# A nanobody against acylphosphatase

The target was acylphosphatase from Marinobacter nauticus, and the binder was a nanobody, numbered here sequentially along its chain. All structures were computed models, and the effects on binding were predicted from them rather than measured.

Target sequence: MTINRWHLLVSGKVQGVYYRASTEQKARELGLTGWVRNLPDGRVEIVAEGEPLQLKALHEWCHEGPERAVVDEVAAQELPATQEFTDFRTTH

Starting nanobody: QVQLQESGGGLVQPGGSLRLSCAASGLSISTATMSWYRQAPGKERELVATTFSGGTPPQYADSVKGRFTISRDNAKNTVSLQMNSLKPEDTAVYYCNLIRFARGPRASYWGQGTQVTVSS

Structure prediction before any mutation:
Amino acid sequence: MTINRWHLLVSGKVQGVYYRASTEQKARELGLTGWVRNLPDGRVEIVAEGEPLQLKALHEWCHEGPERAVVDEVAAQELPATQEFTDFRTTH
Amino acid sequence: QVQLQESGGGLVQPGGSLRLSCAASGLSISTATMSWYRQAPGKERELVATTFSGGTPPQYADSVKGRFTISRDNAKNTVSLQMNSLKPEDTAVYYCNLIRFARGPRASYWGQGTQVTVSS
């Protein structure tokens, strides 16, 4: 019912450690739509839409990430929801 | 055809308890995210509790933490909401929700709702 949108930027040793694939799997478990991608500067960028509790759970998980990840910072910003997504996918 | 049927609603005094149940048919809940929502008269439907198919612990709205417990029984294909220390503010129609990702977009299914009334 209440659909929020969060933009997350994840810094650290987060590329080349299955962070994107793990994020996709986690977001689907949580029932969120959106996408995840690698940025040229070494960060991982996530846009997710869904219920506030589901988004909070994703945000908390992002600080941990997959086993090989070393997360330094997760910057989060709420944005206006667009409801444009029907799935959660890894993108470019 | 996916169907969700809620039961267990009723009239209860403040401080009392109720246990809601949601029976799913036409789809296994073992890989689904199951939630309880509620809608009071004149208010928007709000998320109350969610149980996930994976290792993520259940999540609760702040207003019900410590009083409500969501649980799932994959073998019986049911999800339950134990509601303790009920308050008049908990009065609402409670809806069961099922979300799954299959070989396509996210799909969402809703039950018909069960009335919970907390009154002296």
């Amino acid at each position: 019912m209440t659909i929020n949108r969060w933009h997350l930027l994840v810094s650290g040793k987060v590329q080349g450690v299955y962070y994107r694939a793990s994020t996709e799997q986690k977001a689907r478990e949580l029932g969120l739509t959106g996408w995840v991608r690698n940025l040229p500067d070494g960060r991982v960028e996530i846009v997710a839409e869904g219920e506030p509790l589901q988004l909070k759970a994703l945000h908390e998980w992002c600080h941990e990430g997959p086993e090989r990840a070393v997360v330094d910072e997760v910057a989060a910003q709420e944005l206006p929801a667009t409801q444009e997504f029907t799935d959660f996918r890894t993108t470019h | 055809q996916v169907q969700l049927q809620e039961s267990g609603g009723g009239l209860v005094q403040p401080g009392g308890s109720l246990r809601l149940s949601c029976a799913a048919s036409g789809l296994s809940i073992s890989t689904a995210t199951m939630s309880w929502y509620r809608q009071a008269p004149g208010k928007e439907r709000e998320l109350v509790a969610t149980t996930f198919s994976g290792g993520t612990p259940p999540q609760y709205a702040d207003s019900v933490k410590g009083r409500f417990t969501i649980s799932r029984d994959n073998a019986k294909n049911t999800v339950s909401l134990q509601m303790n220390s009920l308050k008049p503010e908990d009065t609402a129609v409670y809806y069961c929700n099922l979300i799954r990702f299959a070989r396509g977009p996210r799909a969402s299914y809703w039950g018909q709702g069960t009335q919970v009334t907390v009154s002296s």

The starting design sat against a largely helical face of the target. Its CDR2 loop gathered around target Glu29, hydrogen-bonding to it through the backbones of Gly54, Gly55 and Thr56. The Thr56 side chain bonded to target Lys26 and Glu29, Phe52 lay against Glu29 and Leu30, and binder Thr33 in CDR1 bonded to the Glu29 backbone.

In CDR3, Phe101 rested on target Arg28, Gly31 and Asp87, while Arg106 bonded to the target backbone at Gly31 and Thr86. From the framework, Tyr37 bonded to target Glu51, Leu47 and Gln59 met target Leu53, and Trp110 touched target Met1.

## Round 1: G54S and I99L

The swaps G54S and I99L were predicted to weaken binding. Binder Gly54 had made a backbone hydrogen bond to target Glu29, whereas Ile99 had only grazed target Gly31 and Gln54. The variant could not be placed reliably, so its new contacts were unknown. The starting design remained the reference, the best design so far and the basis for the next swaps.

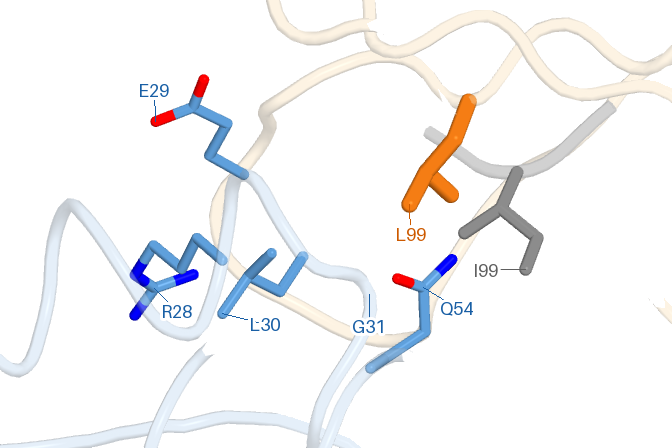
I99L near target Gly31 and Gln54, with the old side chain gray, the new one orange and target residues blue. In every panel, a dashed line is a polar contact in that particular model; a bond that most other predictions lack is treated as absent in the text.

## Round 2: G54D and R106Y

Combining G54D with R106Y gave a far poorer predicted binder, with no dependable pose. Aspartate may have been repelled by target Glu29, and tyrosine may have failed to replace the bond from Arg106 to the target Gly31 backbone. Neither swap was kept.

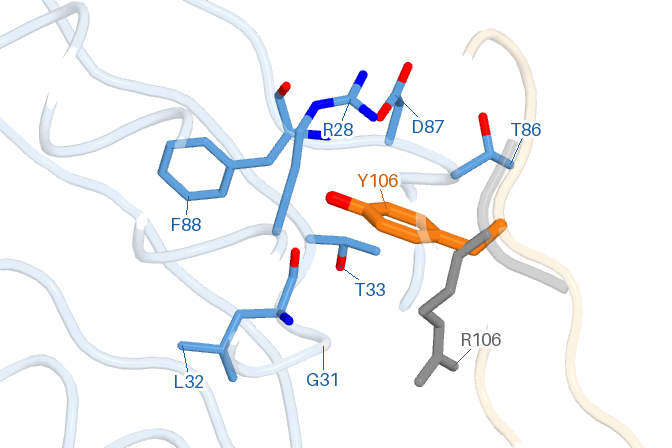
R106Y laid onto the reference pose, near target Gly31, Thr33 and Thr86.

## Round 3: I99A and F101G

I99A with F101G was expected to reduce affinity and was dropped. Both swaps removed hydrophobic bulk from CDR3, including the ring that had covered target Arg28, Gly31 and Asp87. Lost packing or a looser loop could have been responsible, but no clear binding mode emerged.

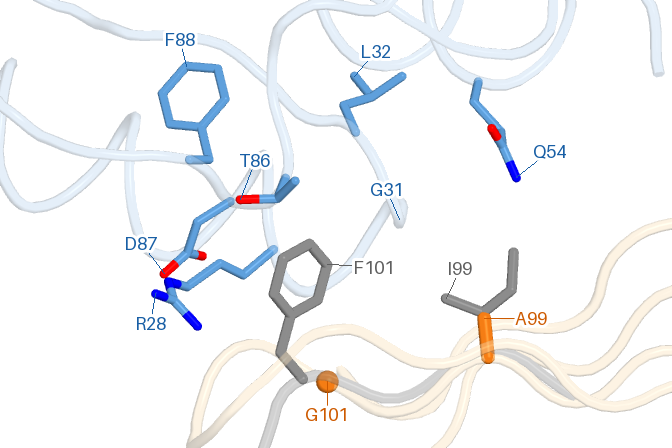
F101G and I99A overlaid on the reference pose, with target Arg28, Gly31, Gln54 and Asp87.

## Round 4: G54R and F101N

The variant carrying G54R and F101N was a poorer predicted binder and was set aside. Arginine might have complemented target Glu29, but it replaced a flexible glycine already bonded there. Asparagine, meanwhile, offered less surface than phenylalanine to target Arg28. With the pose uncertain, these explanations remained inferences.

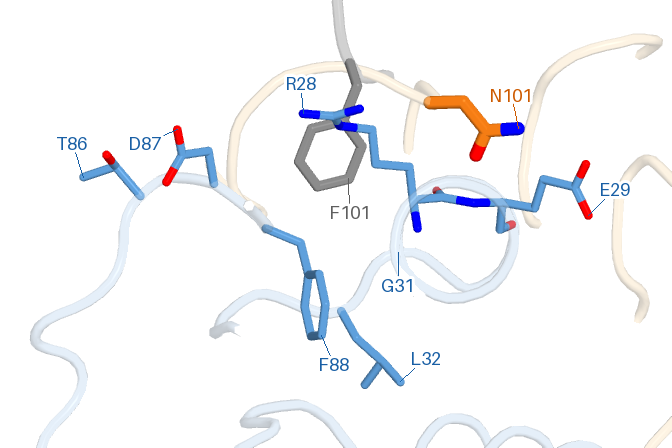
F101N beside target Arg28, Gly31 and Asp87.

## Round 5: I99M and P105E

I99M and P105E together were predicted to weaken binding greatly, and both were discarded. Binder Ile99 had only brushed target Gly31 and Gln54, as Pro105 had target Thr86. Such light contacts did not explain so large a loss, and the variant yielded no trustworthy pose.

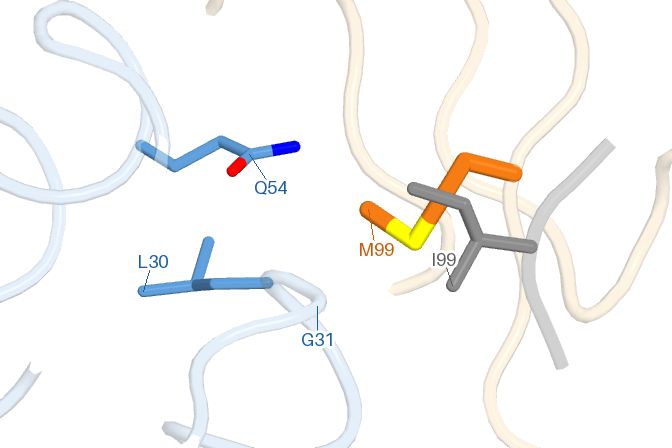
I99M near target Leu30, Gly31 and Gln54.

## Round 6: G55H and T56V

A large drop in affinity was expected from G55H with T56V, so the reference stood. Valine resembles threonine in shape but lacks the hydroxyl that had bonded to target Lys26 and Glu29. Histidine may also have distorted the turn around Glu29, though the modelled complex was too uncertain to show this.

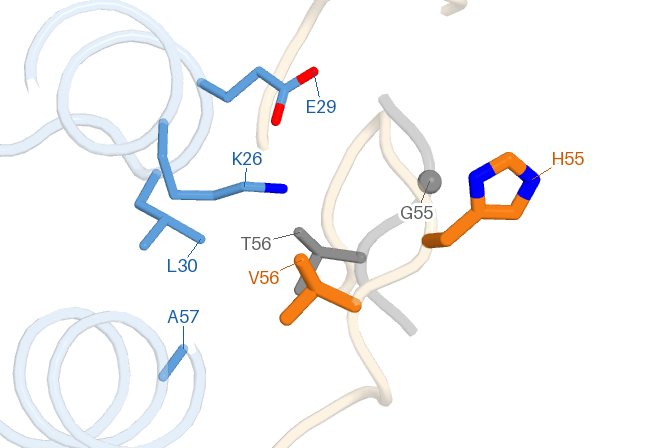
T56V and G55H with target Lys26, Glu29 and Leu30.

## Round 7: G54N and G55Y

G54N with G55Y made a poorer predicted binder, which lacked a reliable pose and was not retained. Both glycines had bonded to target Glu29 through their backbones. Glycine adopts backbone angles that are costly for most residues, so replacing both may have disturbed that arrangement.

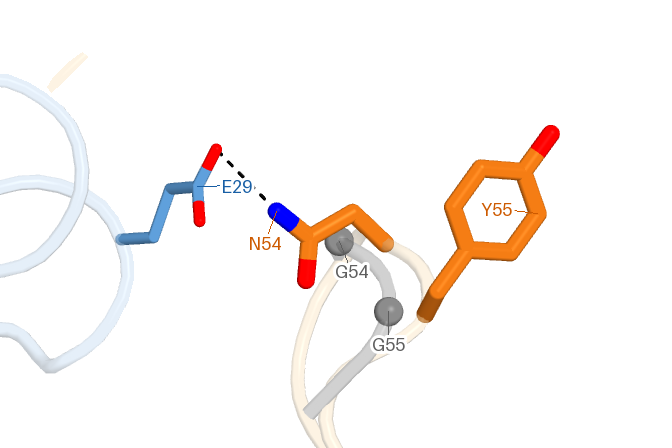
G54N and G55Y next to target Glu29.

## Round 8: T33V and F101Y

T33V and F101Y were predicted to strengthen binding, and the variant became the reference. Binder residue 33 traded its hydrogen bond to the target Glu29 backbone for nonpolar contact with Leu30, a natural partner for valine. Tyr101 preserved the ring contacts with target Arg28, Gly31 and Asp87 and added a hydrogen bond to the Leu32 backbone.

Elsewhere, binder Phe52 gained contact with target Gln54 and Ala57, and binder Gln59 bonded to target Glu60. This suggested closer seating on the helical face, although neither swap could be credited alone.

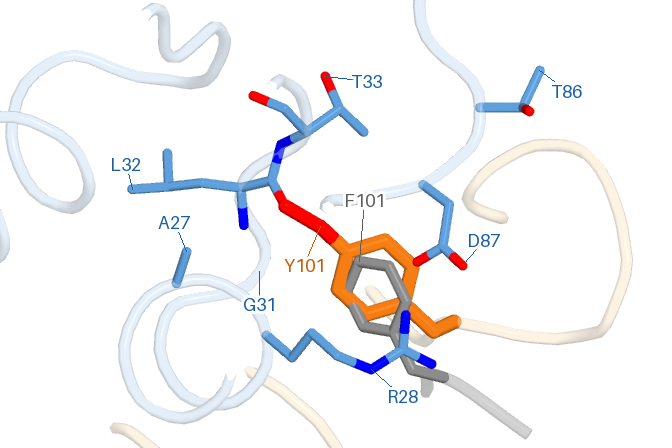
F101Y among target Arg28, Gly31, Leu32 and Asp87.

## Round 9: Y101F and P105E

Predicted binding was essentially unchanged by Y101F with P105E, and the reference stayed. Phe101 kept the ring contacts but lost the bond to target Leu32, while Glu105 only skimmed target Thr86, where proline had rested. Unless the effects cancelled, neither the hydroxyl nor the proline mattered much. That cast suspicion on I99M in round 5, albeit in a different background.

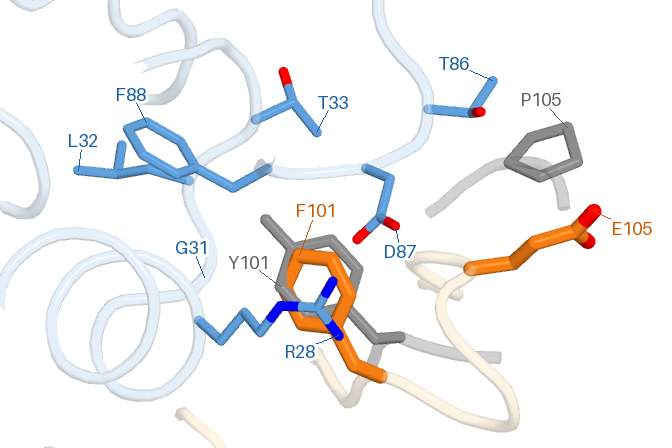
Y101F and P105E near target Arg28, Leu32 and Thr86.

## Round 10: T50F and G104S

T50F with G104S was expected to reduce affinity sharply and was rejected. Binder Thr50 had sat against target Leu53, where a phenyl ring may have been too large. Gly104 had no lasting target contact, but serine could have altered the shape of CDR3. No credible pose was available to distinguish these possibilities.

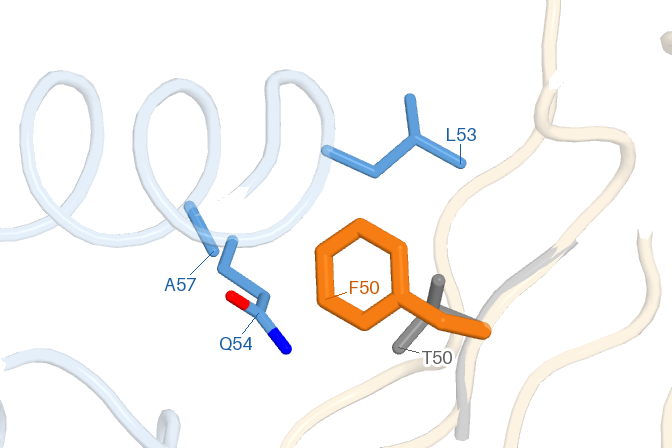
T50F laid onto the reference pose, beside target Leu53, Gln54 and Ala57.

## Round 11: R106S and S108A

The swaps R106S and S108A produced a far poorer predicted binder and were not kept. Arg106 had bonded to the target Gly31 backbone and lain along target Thr33, whereas Ser108 had no consistent partner. Losing arginine's reach seemed the likelier cause, although the variant's placement was unresolved.

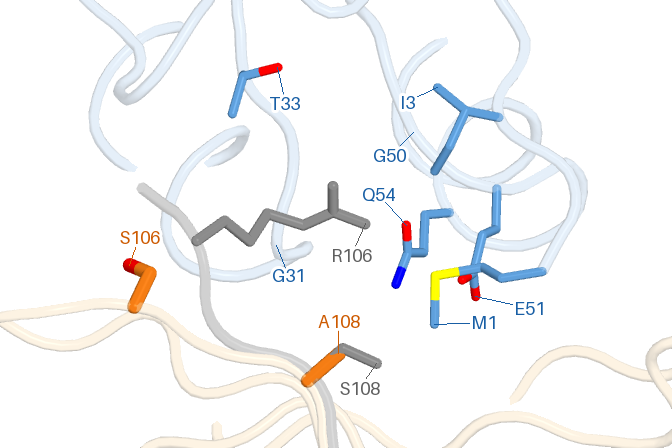
R106S and S108A overlaid on the reference pose, with target Met1, Gly31 and Thr33.

## Round 12: T31D and I99L

T31D with I99L was expected to enhance affinity, and both swaps entered the reference. The contacts did not explain the gain: binder residue 31 made no persistent contact before or after, and Leu99 merely grazed target Gly31 and Gln54, much as isoleucine had grazed Gln54. The acceptance of leucine here hinted that G54S had been the liability in round 1.

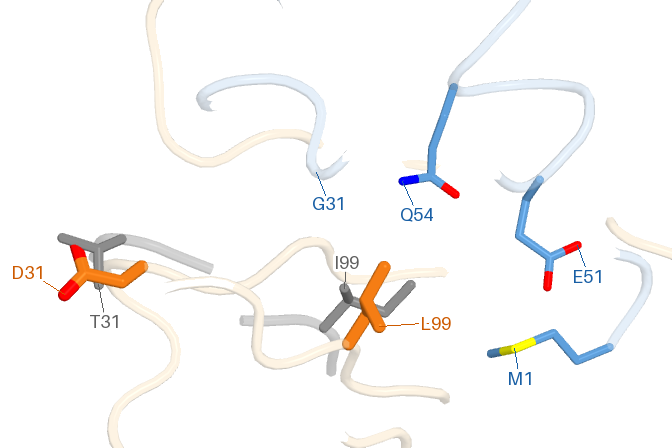
I99L and T31D, shown with target Met1, Gly31, Glu51 and Gln54.

## Round 13: Y101L and R106N

Y101L and R106N were predicted to weaken binding severely, leaving the reference unchanged. Leucine lacked the ring that had met target Arg28 and Gly31 and the hydroxyl that had bonded to Leu32. Asparagine was perhaps too short to reach the target Gly31 backbone as arginine had. The variant had no well-defined pose.

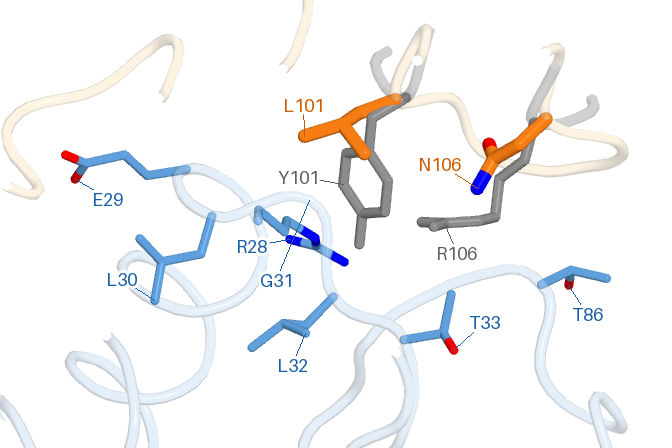
Y101L and R106N placed on the reference pose, near target Arg28, Gly31, Leu32 and Thr33.

## Round 14: Y101F and S108H

Pairing Y101F with S108H gave a better predicted binder, which became the reference. Phe101 stayed against target Arg28 and Gly31 without the bond to Leu32, and binder Tyr37 lost its bond to target Glu51. His108, however, settled against target Met1, which serine had scarcely reached. Methionine sits well against aromatic rings, and this contact plausibly outweighed the lost bonds.

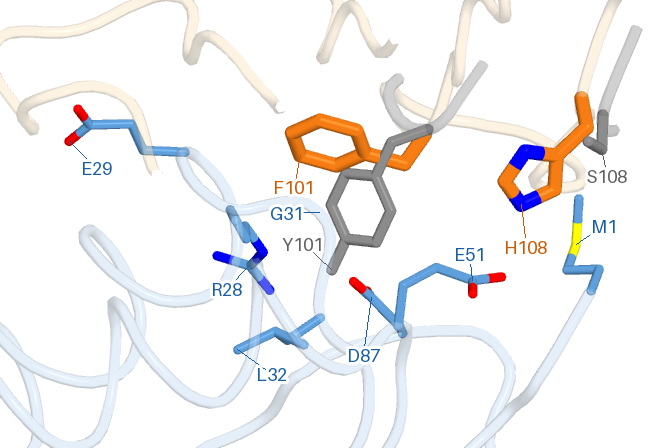
Y101F and S108H with target Met1, Arg28, Gly31 and Leu32.

## Round 15: S28T and H108S

S28T with H108S was expected to reduce affinity, so the reference was retained. Binder residue 28 had no stable target contact in either form. Ser108 gave up the contact with target Met1, while the bond from binder Tyr37 to target Glu51 returned. This mirrored round 14 and supported a role for histidine, though an indirect effect of S28T remained possible.

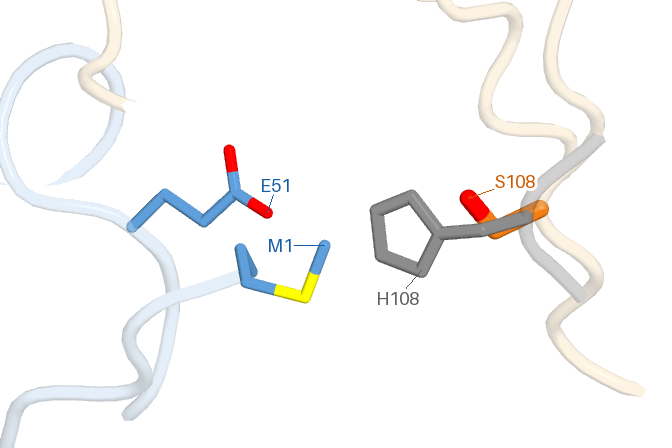
H108S beside target Met1 and Glu51.

## Round 16: S53I and L99Q

A far poorer predicted binder resulted from S53I with L99Q, and neither swap was adopted. Ser53 had lightly touched target Glu29, as Leu99 had target Gly31 and Gln54. These contacts offered little explanation, and the new pose was unreliable. Crowding of the CDR2 turn or an unsatisfied polar group at binder position 99 was conceivable.

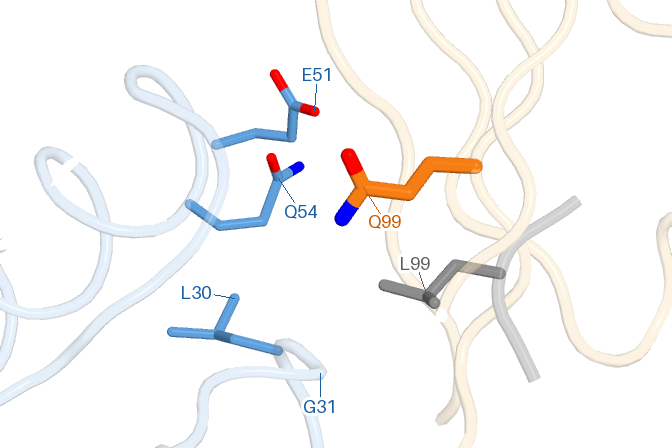
L99Q near target Leu30, Gly31, Glu51 and Gln54.

## Round 17: G54N and L99F

G54N and L99F were predicted to weaken binding greatly and were discarded. Asparagine may have disrupted the backbone bond from Gly54 to target Glu29, and phenylalanine may have overfilled the space near target Gly31 and Gln54. The variant could not be positioned with any certainty.

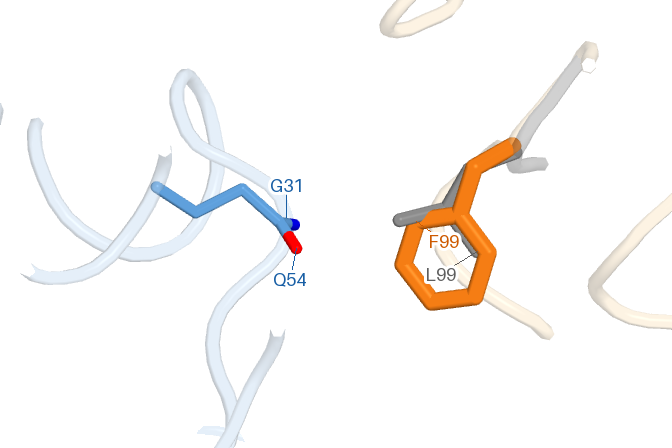
L99F laid onto the reference pose, beside target Gly31 and Gln54.

## The resulting design

The best design was the reference from round 14, a far better predicted binder than the start, with a confidently modelled interface. It carried T31D, T33V, I99L and S108H, while position 101 had returned to phenylalanine.

Final nanobody: QVQLQESGGGLVQPGGSLRLSCAASGLSISDAVMSWYRQAPGKERELVATTFSGGTPPQYADSVKGRFTISRDNAKNTVSLQMNSLKPEDTAVYYCNLLRFARGPRAHYWGQGTQVTVSS

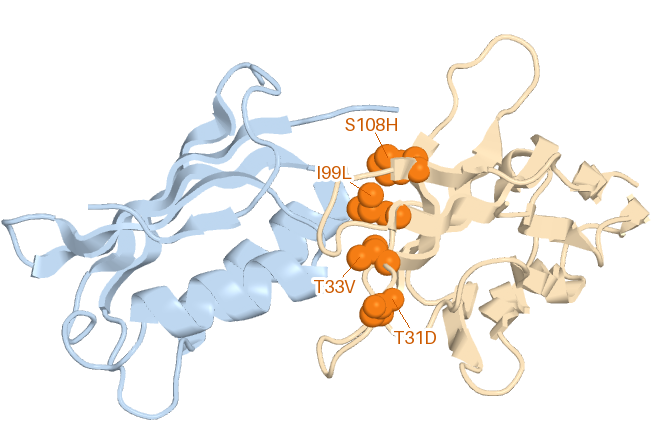
The whole final complex, with the target pale blue, the binder pale orange and the side chains changed from the start as orange spheres.

## What the target favored

The predictions favored a CDR2 turn of Gly54, Gly55 and Thr56, presenting backbone groups and a hydroxyl to target Glu29, with the hydroxyl also reaching Lys26. Beside it, they favored close nonpolar contact: binder Val33 and Phe52 on target Leu30, and binder Leu47, Thr50 and Gln59 on target Leu53, with Gln59 also bonding to Glu60.

In CDR3, the preferred pattern was phenylalanine or tyrosine at 101 over target Arg28 and Gly31, arginine at 106 reaching the Gly31 backbone, and histidine at 108 joining framework Trp110 on target Met1. Leucine or isoleucine suited binder position 99, and Asp31 accompanied a gain without an evident contact.

The predictions argued against replacing the binder's Gly54, Gly55, Thr56 or Arg106, removing the ring at 101, adding bulk at 50 or 53, or placing other tested side chains at 99. Because every swap came with a partner, these cautions were firmest where losses recurred, as at Gly54 and Arg106.